The target was Activator of Hsp90 ATPase homologue 1/2-like C-terminal domain-containing protein, from Ruaniaceae.

Target sequence: MSIDHAVADLDAGTITRTIRIEAPIRTVWTALTSAEHIATWWGHPSEFPDGWRAGSLGHFVWEDHTFPVRIDELEPQSAFALTWGDLDTTALEQSAAATQVRFTLAADGDTTTVTVLETGFDRLDAAARRAAMDENTGGWNTVLDALRDYTAGRATPADLQAVR

Starting nanobody (VHH), numbered sequentially along the chain: QVQLQESGGGLVQAGGSLRLSCAASGRLSSRAVMGWFRQAPGKEREFVAAVSWSKGSTYYADSVKGRFTISRDNAKNTVFLQMNSLKPEDTAVYYCAGRGPMTSGNRESAYFYWGKGTQVTVSS

Backbone model:
């Protein structure tokens, strides 16, 4: 099965992409679930006043905006999920376009398979849904390539290098 | 799917001006950032300028600050690049590009909508 790019299902309101990374699962997990690493490879500084853990509420910073984030799932070396909302809203229920992003990891020897699933676009009307999904389909191609570039060849989490 | 179409390129003498336009077909997210990149022969494509769709915040490469102005017209779904005081080193294919909240920064890899480009040639 070769899925080298993100795939959108407009009716279901879902986007998925699966990639293979030449790095052990512990390295990929650390890159996905550390605020400092995420700020580096993904480019989203974050603040979580209650810490980085399941159930925590915080926000990501993007350009001169913020958007609310809840960490939904943090299962070591298995799954990381978050819900994110509209720019410059303070609570997720204020967001018309909030979606969930779920990363799942599977070890394959010394490599890691990462699948992203974004859901919730079906709450948008048809025009807004298509626009948001077109944007994020292209976005996941870029973002997961960045994750792969950041992690490939890094045998341990200590080999990851956050760039300031 | 969003498609971007540049126009306004051409030949101009050094010190002259050009205005590039980028029309988007399809619907842009209100959270989009739209911008311009350029590629001179034999060089990597480089960032020129960007503008956020919602707030109109602008970003410029150091090499064009004070000479180029980016703007947008939300009603016309269009982004503009006003290029003044043009120099021979501004000669390049200029590409319209777009990104959204998924990515940050103005490196080429952060942008995922791309136009086909328009040639700008500045003669000495």
């Amino acid at each position: 099965m070769s899925i080298d790019h993100a795939v959108a299902d407009l009716d279901a309101g879902t986007i998925t992409r699966t990639i293979r990374i030449e790095a052990p699962i512990r390295t990929v997990w650390t890159a996905l679930t550390s605020a400092e690493h995420i700020a580096t490879w993904w480019g989203h500084p974050s603040e979580f006043p209650d810490g980085w853990r399941a159930g925590s509420l915080g926000h990501f910073v993007w350009e001169d905006h913020t958007f609310p984030v809840r960490i939904d799932e943090l299962e070591p070396q298995s799954a990381f999920a978050l819900t994110w909302g509209d720019l410059d809203t303070t609570a997720l229920e204020q967001s018309a376009a909030a979606t969930q992003v779920r990363f799942t990891l599977a070890a394959d020897g010394d490599t890691t398979t990462v699948t992203v699933l974004e859901t919730g676009f079906d709450r948008l009307d048809a025009a807004a849904r298509r626009a948001a999904m077109d944007e994020n389909t292209g976005g996941w191609n870029t973002v997961l390539d960045a994750l792969r570039d950041y992690t490939a060849g890094r045998a341990t989490p200590a080999d990851l290098q956050a760039v300031r | 799917q969003v498609q971007l179409q540049e126009s306004g390129g051409g030949l101009v003498q050094a010190g002259g001006s050009l205005r590039l336009s980028c029309a988007a077909s399809g619907r842009l997210s209100s959270r989009a950032v739209m911008g311009w990149f350029r590629q001179a022969p034999g060089k990597e494509r480089e960032f020129v300028a960007a503008v956020s769709w919602s707030k109109g915040s602008t970003y410029y490469a150091d090499s064009v600050k004070g000479r180029f102005t980016i703007s947008r017209d939300n009603a016309k779904n269009t982004v503009f690049l006003q290029m003044n005081s043009l120099k021979p080193e501004d000669t390049a294919v200029y590409y319209c590009a777009g990104r959204g909240p998924m990515t940050s920064g103005n490196r080429e890899s952060a942008y995922f909508y791309w136009g086909k480009g328009t040639q700008v040639t500045v003669s000495s």

All structures and binding outcomes here were computed predictions, with no measurements behind them.

## Candidate 1: G100N

With G100N in CDR3, predicted binding improved greatly. The glycine had made a backbone hydrogen bond to target W62, whereas the asparagine hydrogen-bonded to target E135 and N136. Its amide, able both to donate and to accept, probably suited this polar patch of helix. Binder S29 also gained a backbone bond to E135, and binder F112 took over from T103 against target T142. This candidate became the template, the design on which further replacements were made.

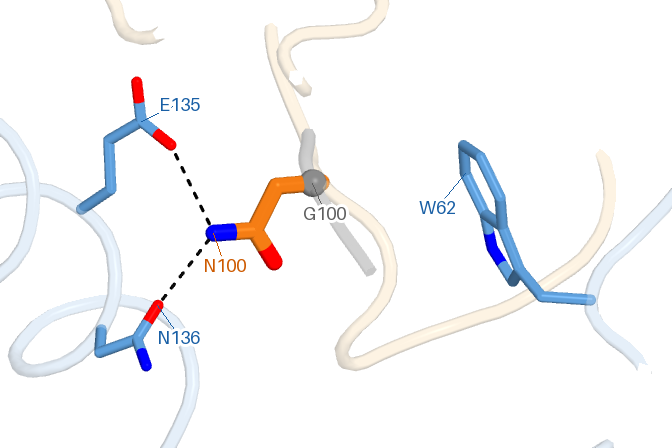
G100N with target W62, E135 and N136, showing the old residue in gray, the new in orange and the target's in blue. In every panel, a dashed line is a polar contact in that particular model; the text counts only contacts that most of the models share.

## Candidate 2: R27K and R31L

The R27K and R31L variant was predicted to bind far more weakly than the template. In CDR1, R27 had only grazed target A131, while R31 had rested against target L87 and hydrogen-bonded to N136. The variant could not be placed reliably. Leucine's inability to form that bond may have mattered, but neither replacement was tested alone.

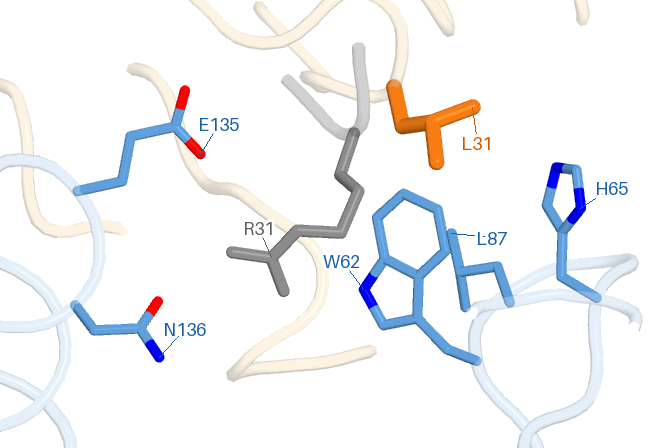
R31L with target W62, H65, L87, E135 and N136.

## Candidate 3: Y111N

The computed effect of Y111N was strongly unfavorable for binding. This CDR3 tyrosine had merely brushed target T142, and the variant gave no dependable pose. So slight a contact did not explain the loss; the ring may instead have supported the loop's own shape.

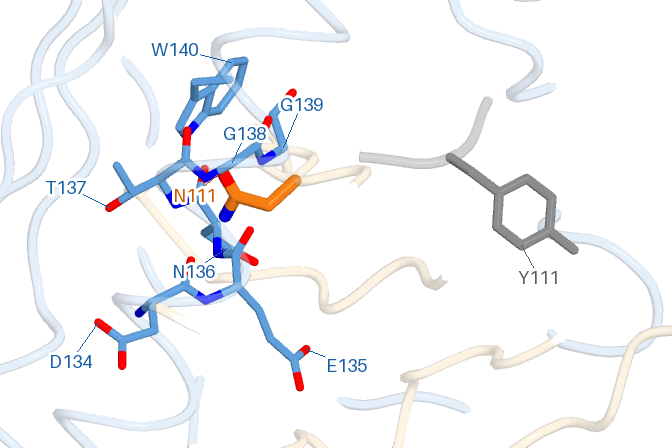
Y111N laid onto the template's pose, beside target D134 through W140.

## Candidate 4: L28K

With L28K in CDR1, modelled binding weakened sharply. The leucine had lightly touched target E135, but the lysine found no stable partner, and the pose shifted. Binder S29 lost both its hydrogen bonds to E135, although S30 gained one, and binder K55 moved from target H65 to D64. A hydrophobic residue here may have helped position its neighbor, which a positive charge near the glutamate did not replace.

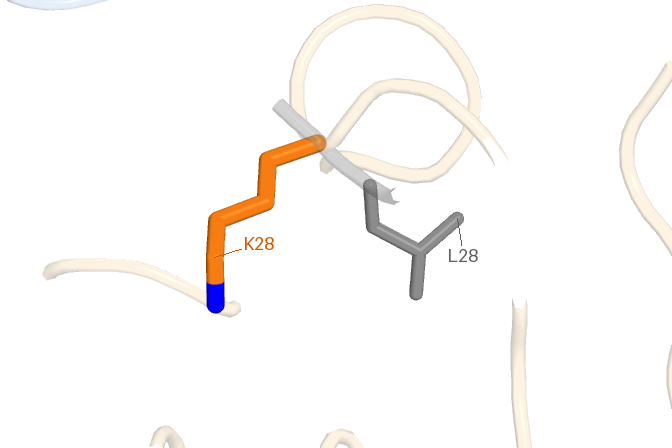
L28K with the old binder laid onto the new pose and no target residue close enough to draw.

## Candidate 5: R31H

Against the template, the R31H variant was predicted to bind much more weakly. Histidine kept this CDR1 position's packing against target L87 but lost the hydrogen bond to N136. Binder N100 also lost its bond to N136, and binder Y113 came away from target E135. Packing alone seemed insufficient without arginine's reach or charge.

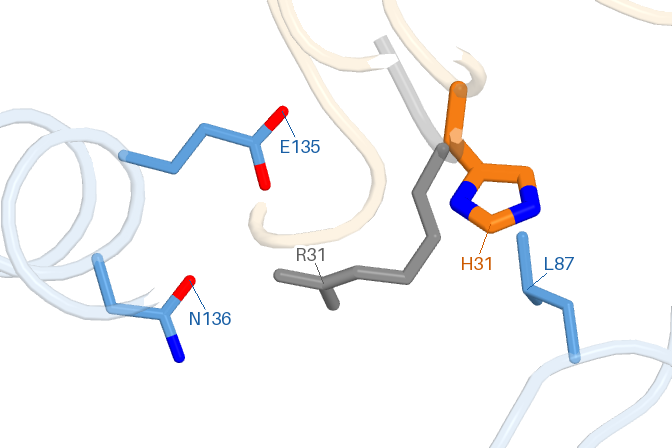
R31H with target L87, E135 and N136.

## Candidate 6: L28F and R99N

The predicted effect of L28F with R99N was unfavorable for binding. F28 in CDR1 stayed marginal, near target A131 and E135. In CDR3, R99 had formed a salt bridge with target E63, whereas N99 only skimmed W62. The pose shifted: binder R31 gained hydrogen bonds to target T99 and the A97 backbone, while binder K55 left target H65 and D88. The lost charge pairs were a plausible cause, though the replacements were not separated.

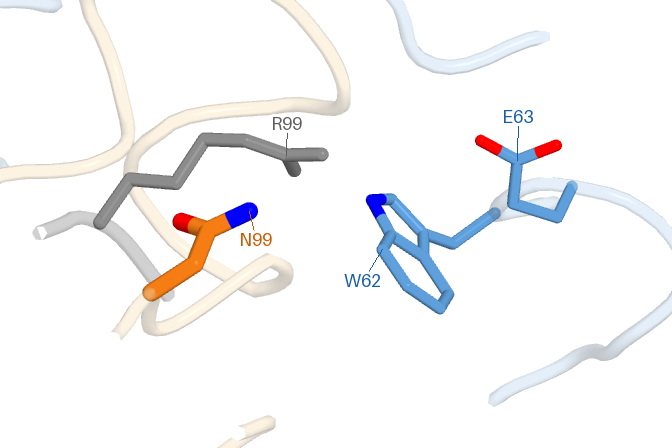
R99N with target W62 and E63.

## Candidate 7: A32P

With A32P in CDR1, predicted binding fell steeply. Alanine's faint contact with target E135 disappeared. So did the links from binder K55 to target D88, N100 to N136, and Y113 to E135, although K55 now lay against D64. Proline's constrained backbone may have disturbed the neighboring loops.

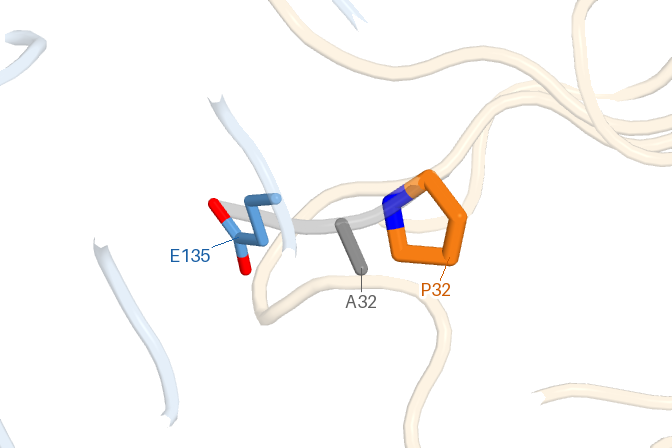
A32P with target E135.

## Candidate 8: T103K and Y113R

The T103K and Y113R variant bound far more weakly than the template in the prediction. In CDR3, T103 had made a backbone hydrogen bond to target W62, and Y113 had lain against target E135. No trustworthy pose emerged to show whether one or both of the long, charged replacements fitted poorly.

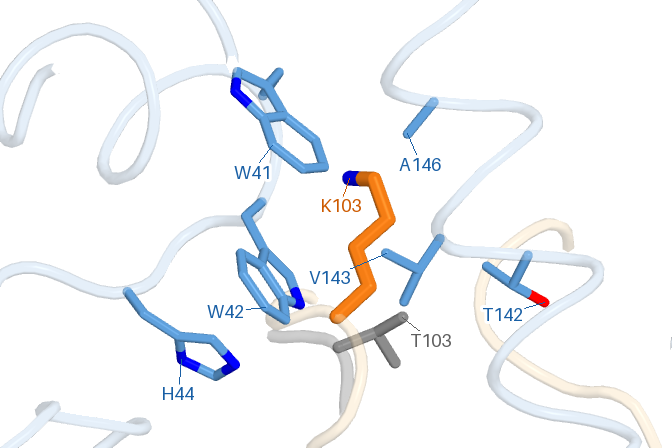
T103K with target W41, W42, H44, T142, V143 and A146.

## Candidate 9: L28I and S29T

The computed effect of L28I with S29T, both in CDR1, was favorable for binding. I28 remained peripheral. T29 kept serine's hydrogen bonds to target E135 and added packing against A131 and E135, as might be expected from a retained hydroxyl and an extra methyl. Binder R31 gained a salt bridge to E135, T103 regained target T142, and K55 switched its salt bridge from target D88 to D64. Neither replacement could be credited alone, and both entered the template.

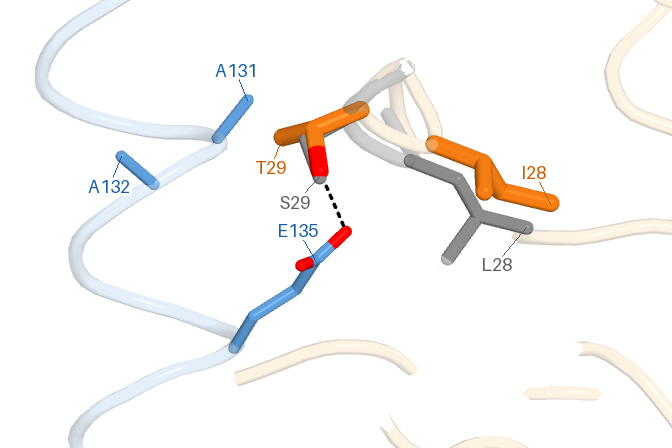
S29T and L28I with target A131, A132 and E135.

## Candidate 10: P101F and G105F

With P101F and G105F in CDR3, modelled binding weakened greatly. F101 kept proline's packing against target W62 and L87 and added F67, but its backbone bond went to W62 instead of H44. F105 lay against target W62 and E63, giving up glycine's backbone bond to E63. Binder R31 traded target E135 and N136 for D86 and A97, and binder Q1 lost target D134. Two new rings may have crowded the loop, though their effects were not separated.

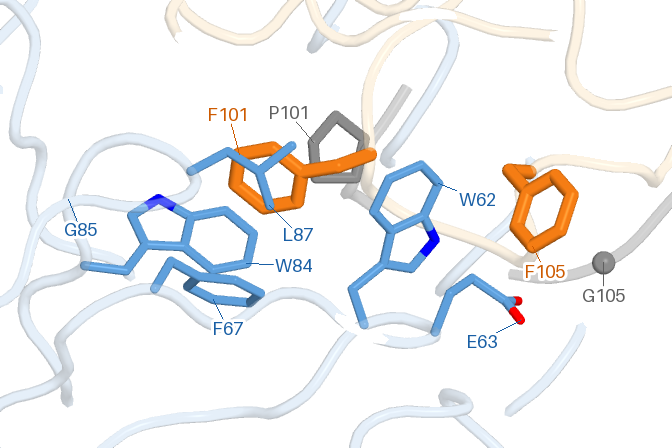
P101F and G105F with target W62, E63, F67, W84, G85 and L87.

## Candidate 11: P101R

Compared with the template, the P101R variant was expected to bind far more weakly. Arginine kept the backbone bond to target H44, lost L87, lay among W62, F67 and W84, and reached the G85 backbone. Binder R31 again swapped target E135 and N136 for D86, and binder N100 lost its bond to E135. Placing a charge in this aromatic pocket may have cost more than the new contacts returned.

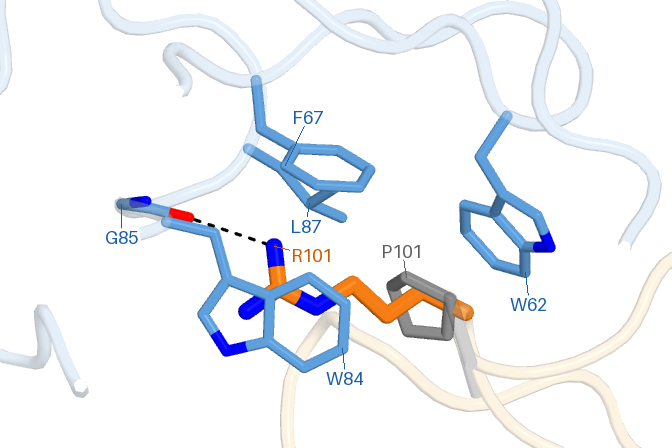
P101R with target W62, F67, W84, G85 and L87.

## Candidate 12: R99Y

The predicted effect of R99Y was strongly unfavorable for binding. Tyrosine could not reproduce this CDR3 arginine's salt bridge to target E63, and the binder's placement became uncertain. As a lone replacement, it supported the inference that the charge pair mattered.

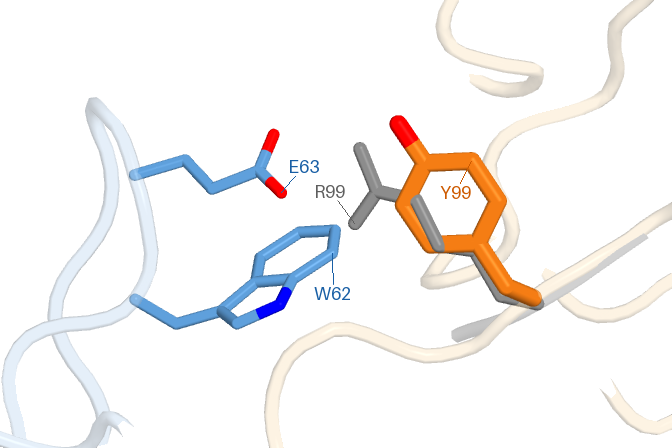
R99Y laid onto the template's pose, with target W62 and E63.

## Candidate 13: I28R and K55W

With I28R and K55W, computed binding dropped sharply. I28 had scarcely reached target E135, while K55 in CDR2 had paired with target D64 and leaned on H65. No reliable pose was found. Adding a charge at 28 or removing one at 55 could each have contributed.

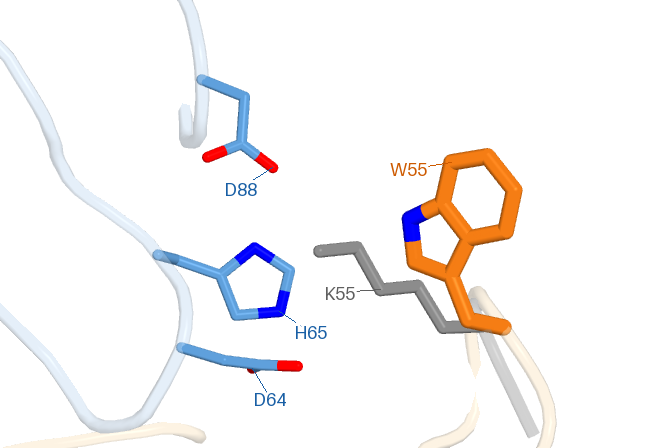
K55W laid onto the template's pose, with target D64, H65 and D88.

## Candidate 14: S109K

The S109K variant and the template were predicted to bind about equally. This CDR3 serine had grazed target T142, and lysine added only a glancing contact with D149, without a salt bridge. The position seemed too peripheral to benefit, and the template kept S109.

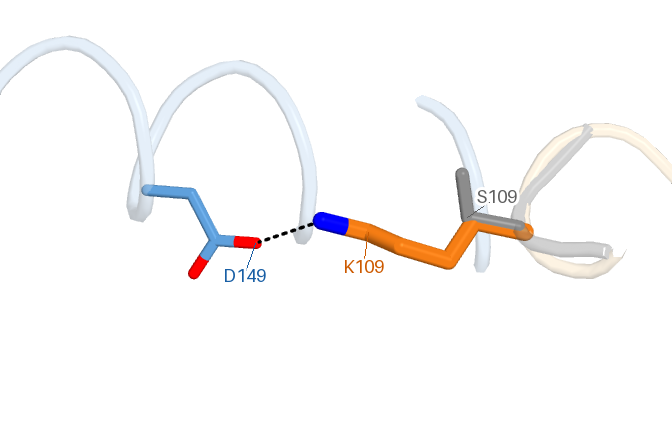
S109K with target D149.

## Candidate 15: A32G and R99S

The modelled effect of A32G with R99S was heavily unfavorable for binding. A32 had hardly met target E135, whereas R99 had supplied the salt bridge to target E63. The variant had no credible pose. Losing that bridge fitted the earlier results at 99, although glycine might also have loosened CDR1.

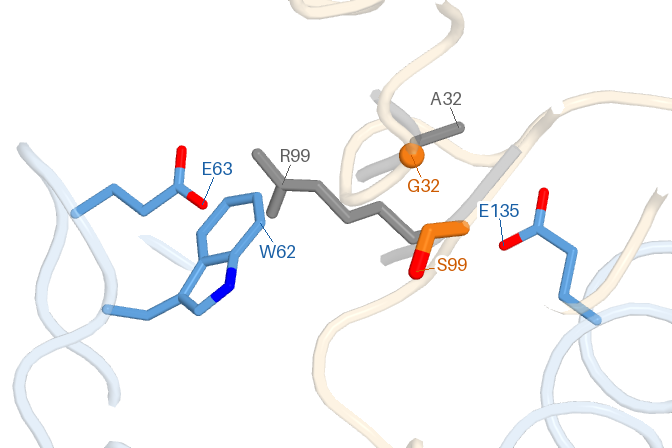
R99S and A32G laid onto the template's pose, with target W62, E63 and E135.

## Candidate 16: Y59I and N100T

With Y59I and N100T, predicted binding weakened greatly. Y59 in CDR2 had only brushed target E63, while N100 in CDR3 had hydrogen-bonded to target E135 and N136. Threonine may have been too short to serve both partners, but with two replacements and no dependable pose, the cause stayed open.

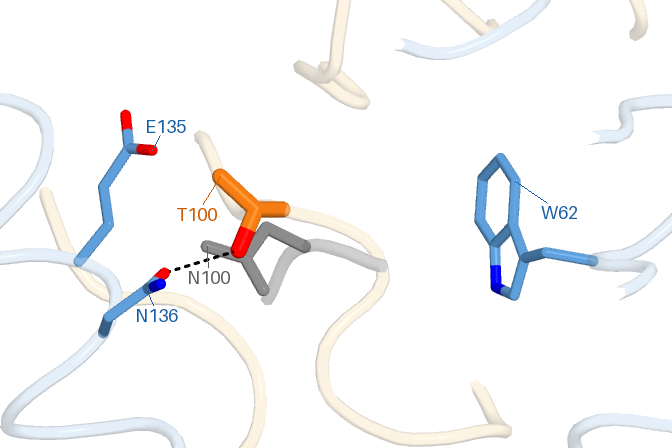
N100T with target W62, E135 and N136.

## Candidate 17: S54R and P101F

The S54R and P101F variant was predicted to bind more tightly than the template. In CDR2, S54 had lacked a steady partner; R54 lay along target H65 and L87 and formed a salt bridge with D88. In CDR3, F101 left L87 and nestled among target W62, F67 and W84, keeping the backbone bond to H44 and adding one to W62. Binder R31 moved from target E135 and N136 to D86, and hydrogen bonds from binder K55 and S57 replaced the salt bridge to target D64.

A neutral ring plausibly suited the aromatic pocket. However, P101F had fared badly alongside G105F and was never tried alone, so the gain belonged to the pair. Both replacements entered the template.

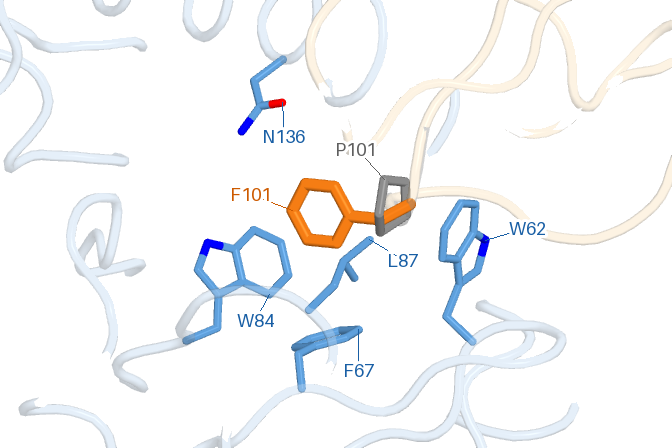
P101F with target W62, F67, W84, L87 and N136.

## Candidate 18: S109P

The computed effect of S109P was roughly neutral for binding. Like serine, proline only skimmed target T142, again suggesting a tolerant spot in CDR3. The template kept S109.

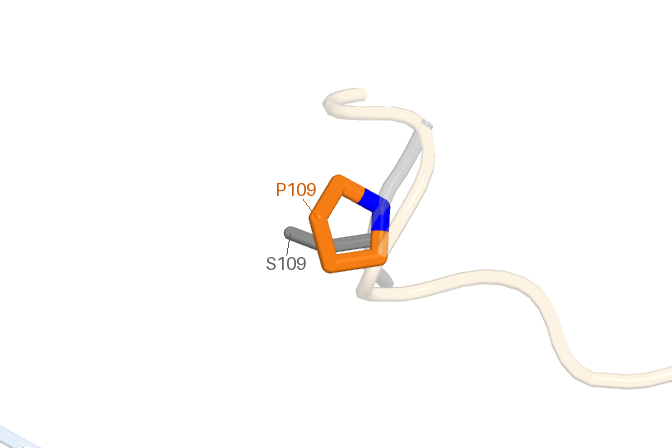
S109P, with no target residue close enough to draw.

## What the predictions favored

Candidate 17 was the best overall, carrying L28I, S29T, S54R, G100N and P101F. Its predicted binding was far better than that of the starting design, and its interface was modelled with confidence.

Final sequence: QVQLQESGGGLVQAGGSLRLSCAASGRITSRAVMGWFRQAPGKEREFVAAVSWRKGSTYYADSVKGRFTISRDNAKNTVFLQMNSLKPEDTAVYYCAGRNFMTSGNRESAYFYWGKGTQVTVSS

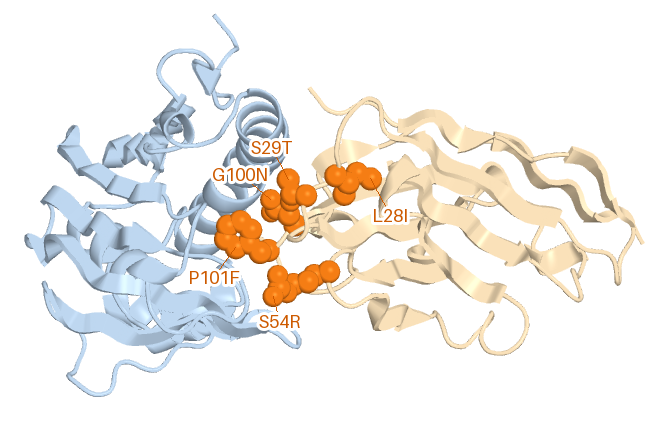
The whole final complex, with the target pale blue, the binder pale orange and the side chains that differ from the start as orange spheres.

The predictions favored a hydrophobic CDR3 center held by backbone hydrogen bonds. Binder F101 met target W62, F67 and W84, while binder M102, never varied, lay against target W84, N136, G139, W140 and V143. The backbone of binder residues 101 to 103 bonded to target W42, H44 and W62, and that of G105 to E63.

At target E135 and N136, they favored compact hydrogen-bonding side chains, threonine at binder 29 and asparagine at 100, with the binder's F112 and Y113 rings against the same helical stretch. Toward the target's acidic loops they favored long, positive side chains: binder R99 for E63, R31 for D86 and R54 for D88, with K55 beside D64 and H65. The support for T29, R54 and F101 came from paired replacements.

Positive charge was not favored everywhere: lysine at binder 28 and arginine at 101 were strongly disfavored, and lysine at 109 made little difference. The predictions also argued against shortening R31, replacing R99 with a neutral residue, putting proline at 32 or exchanging the Y111 ring for asparagine. Positions 28, 32 and 111 hardly touched the target, yet the favored designs kept them aliphatic, small and aromatic, respectively, perhaps because they held the contacting loops in shape.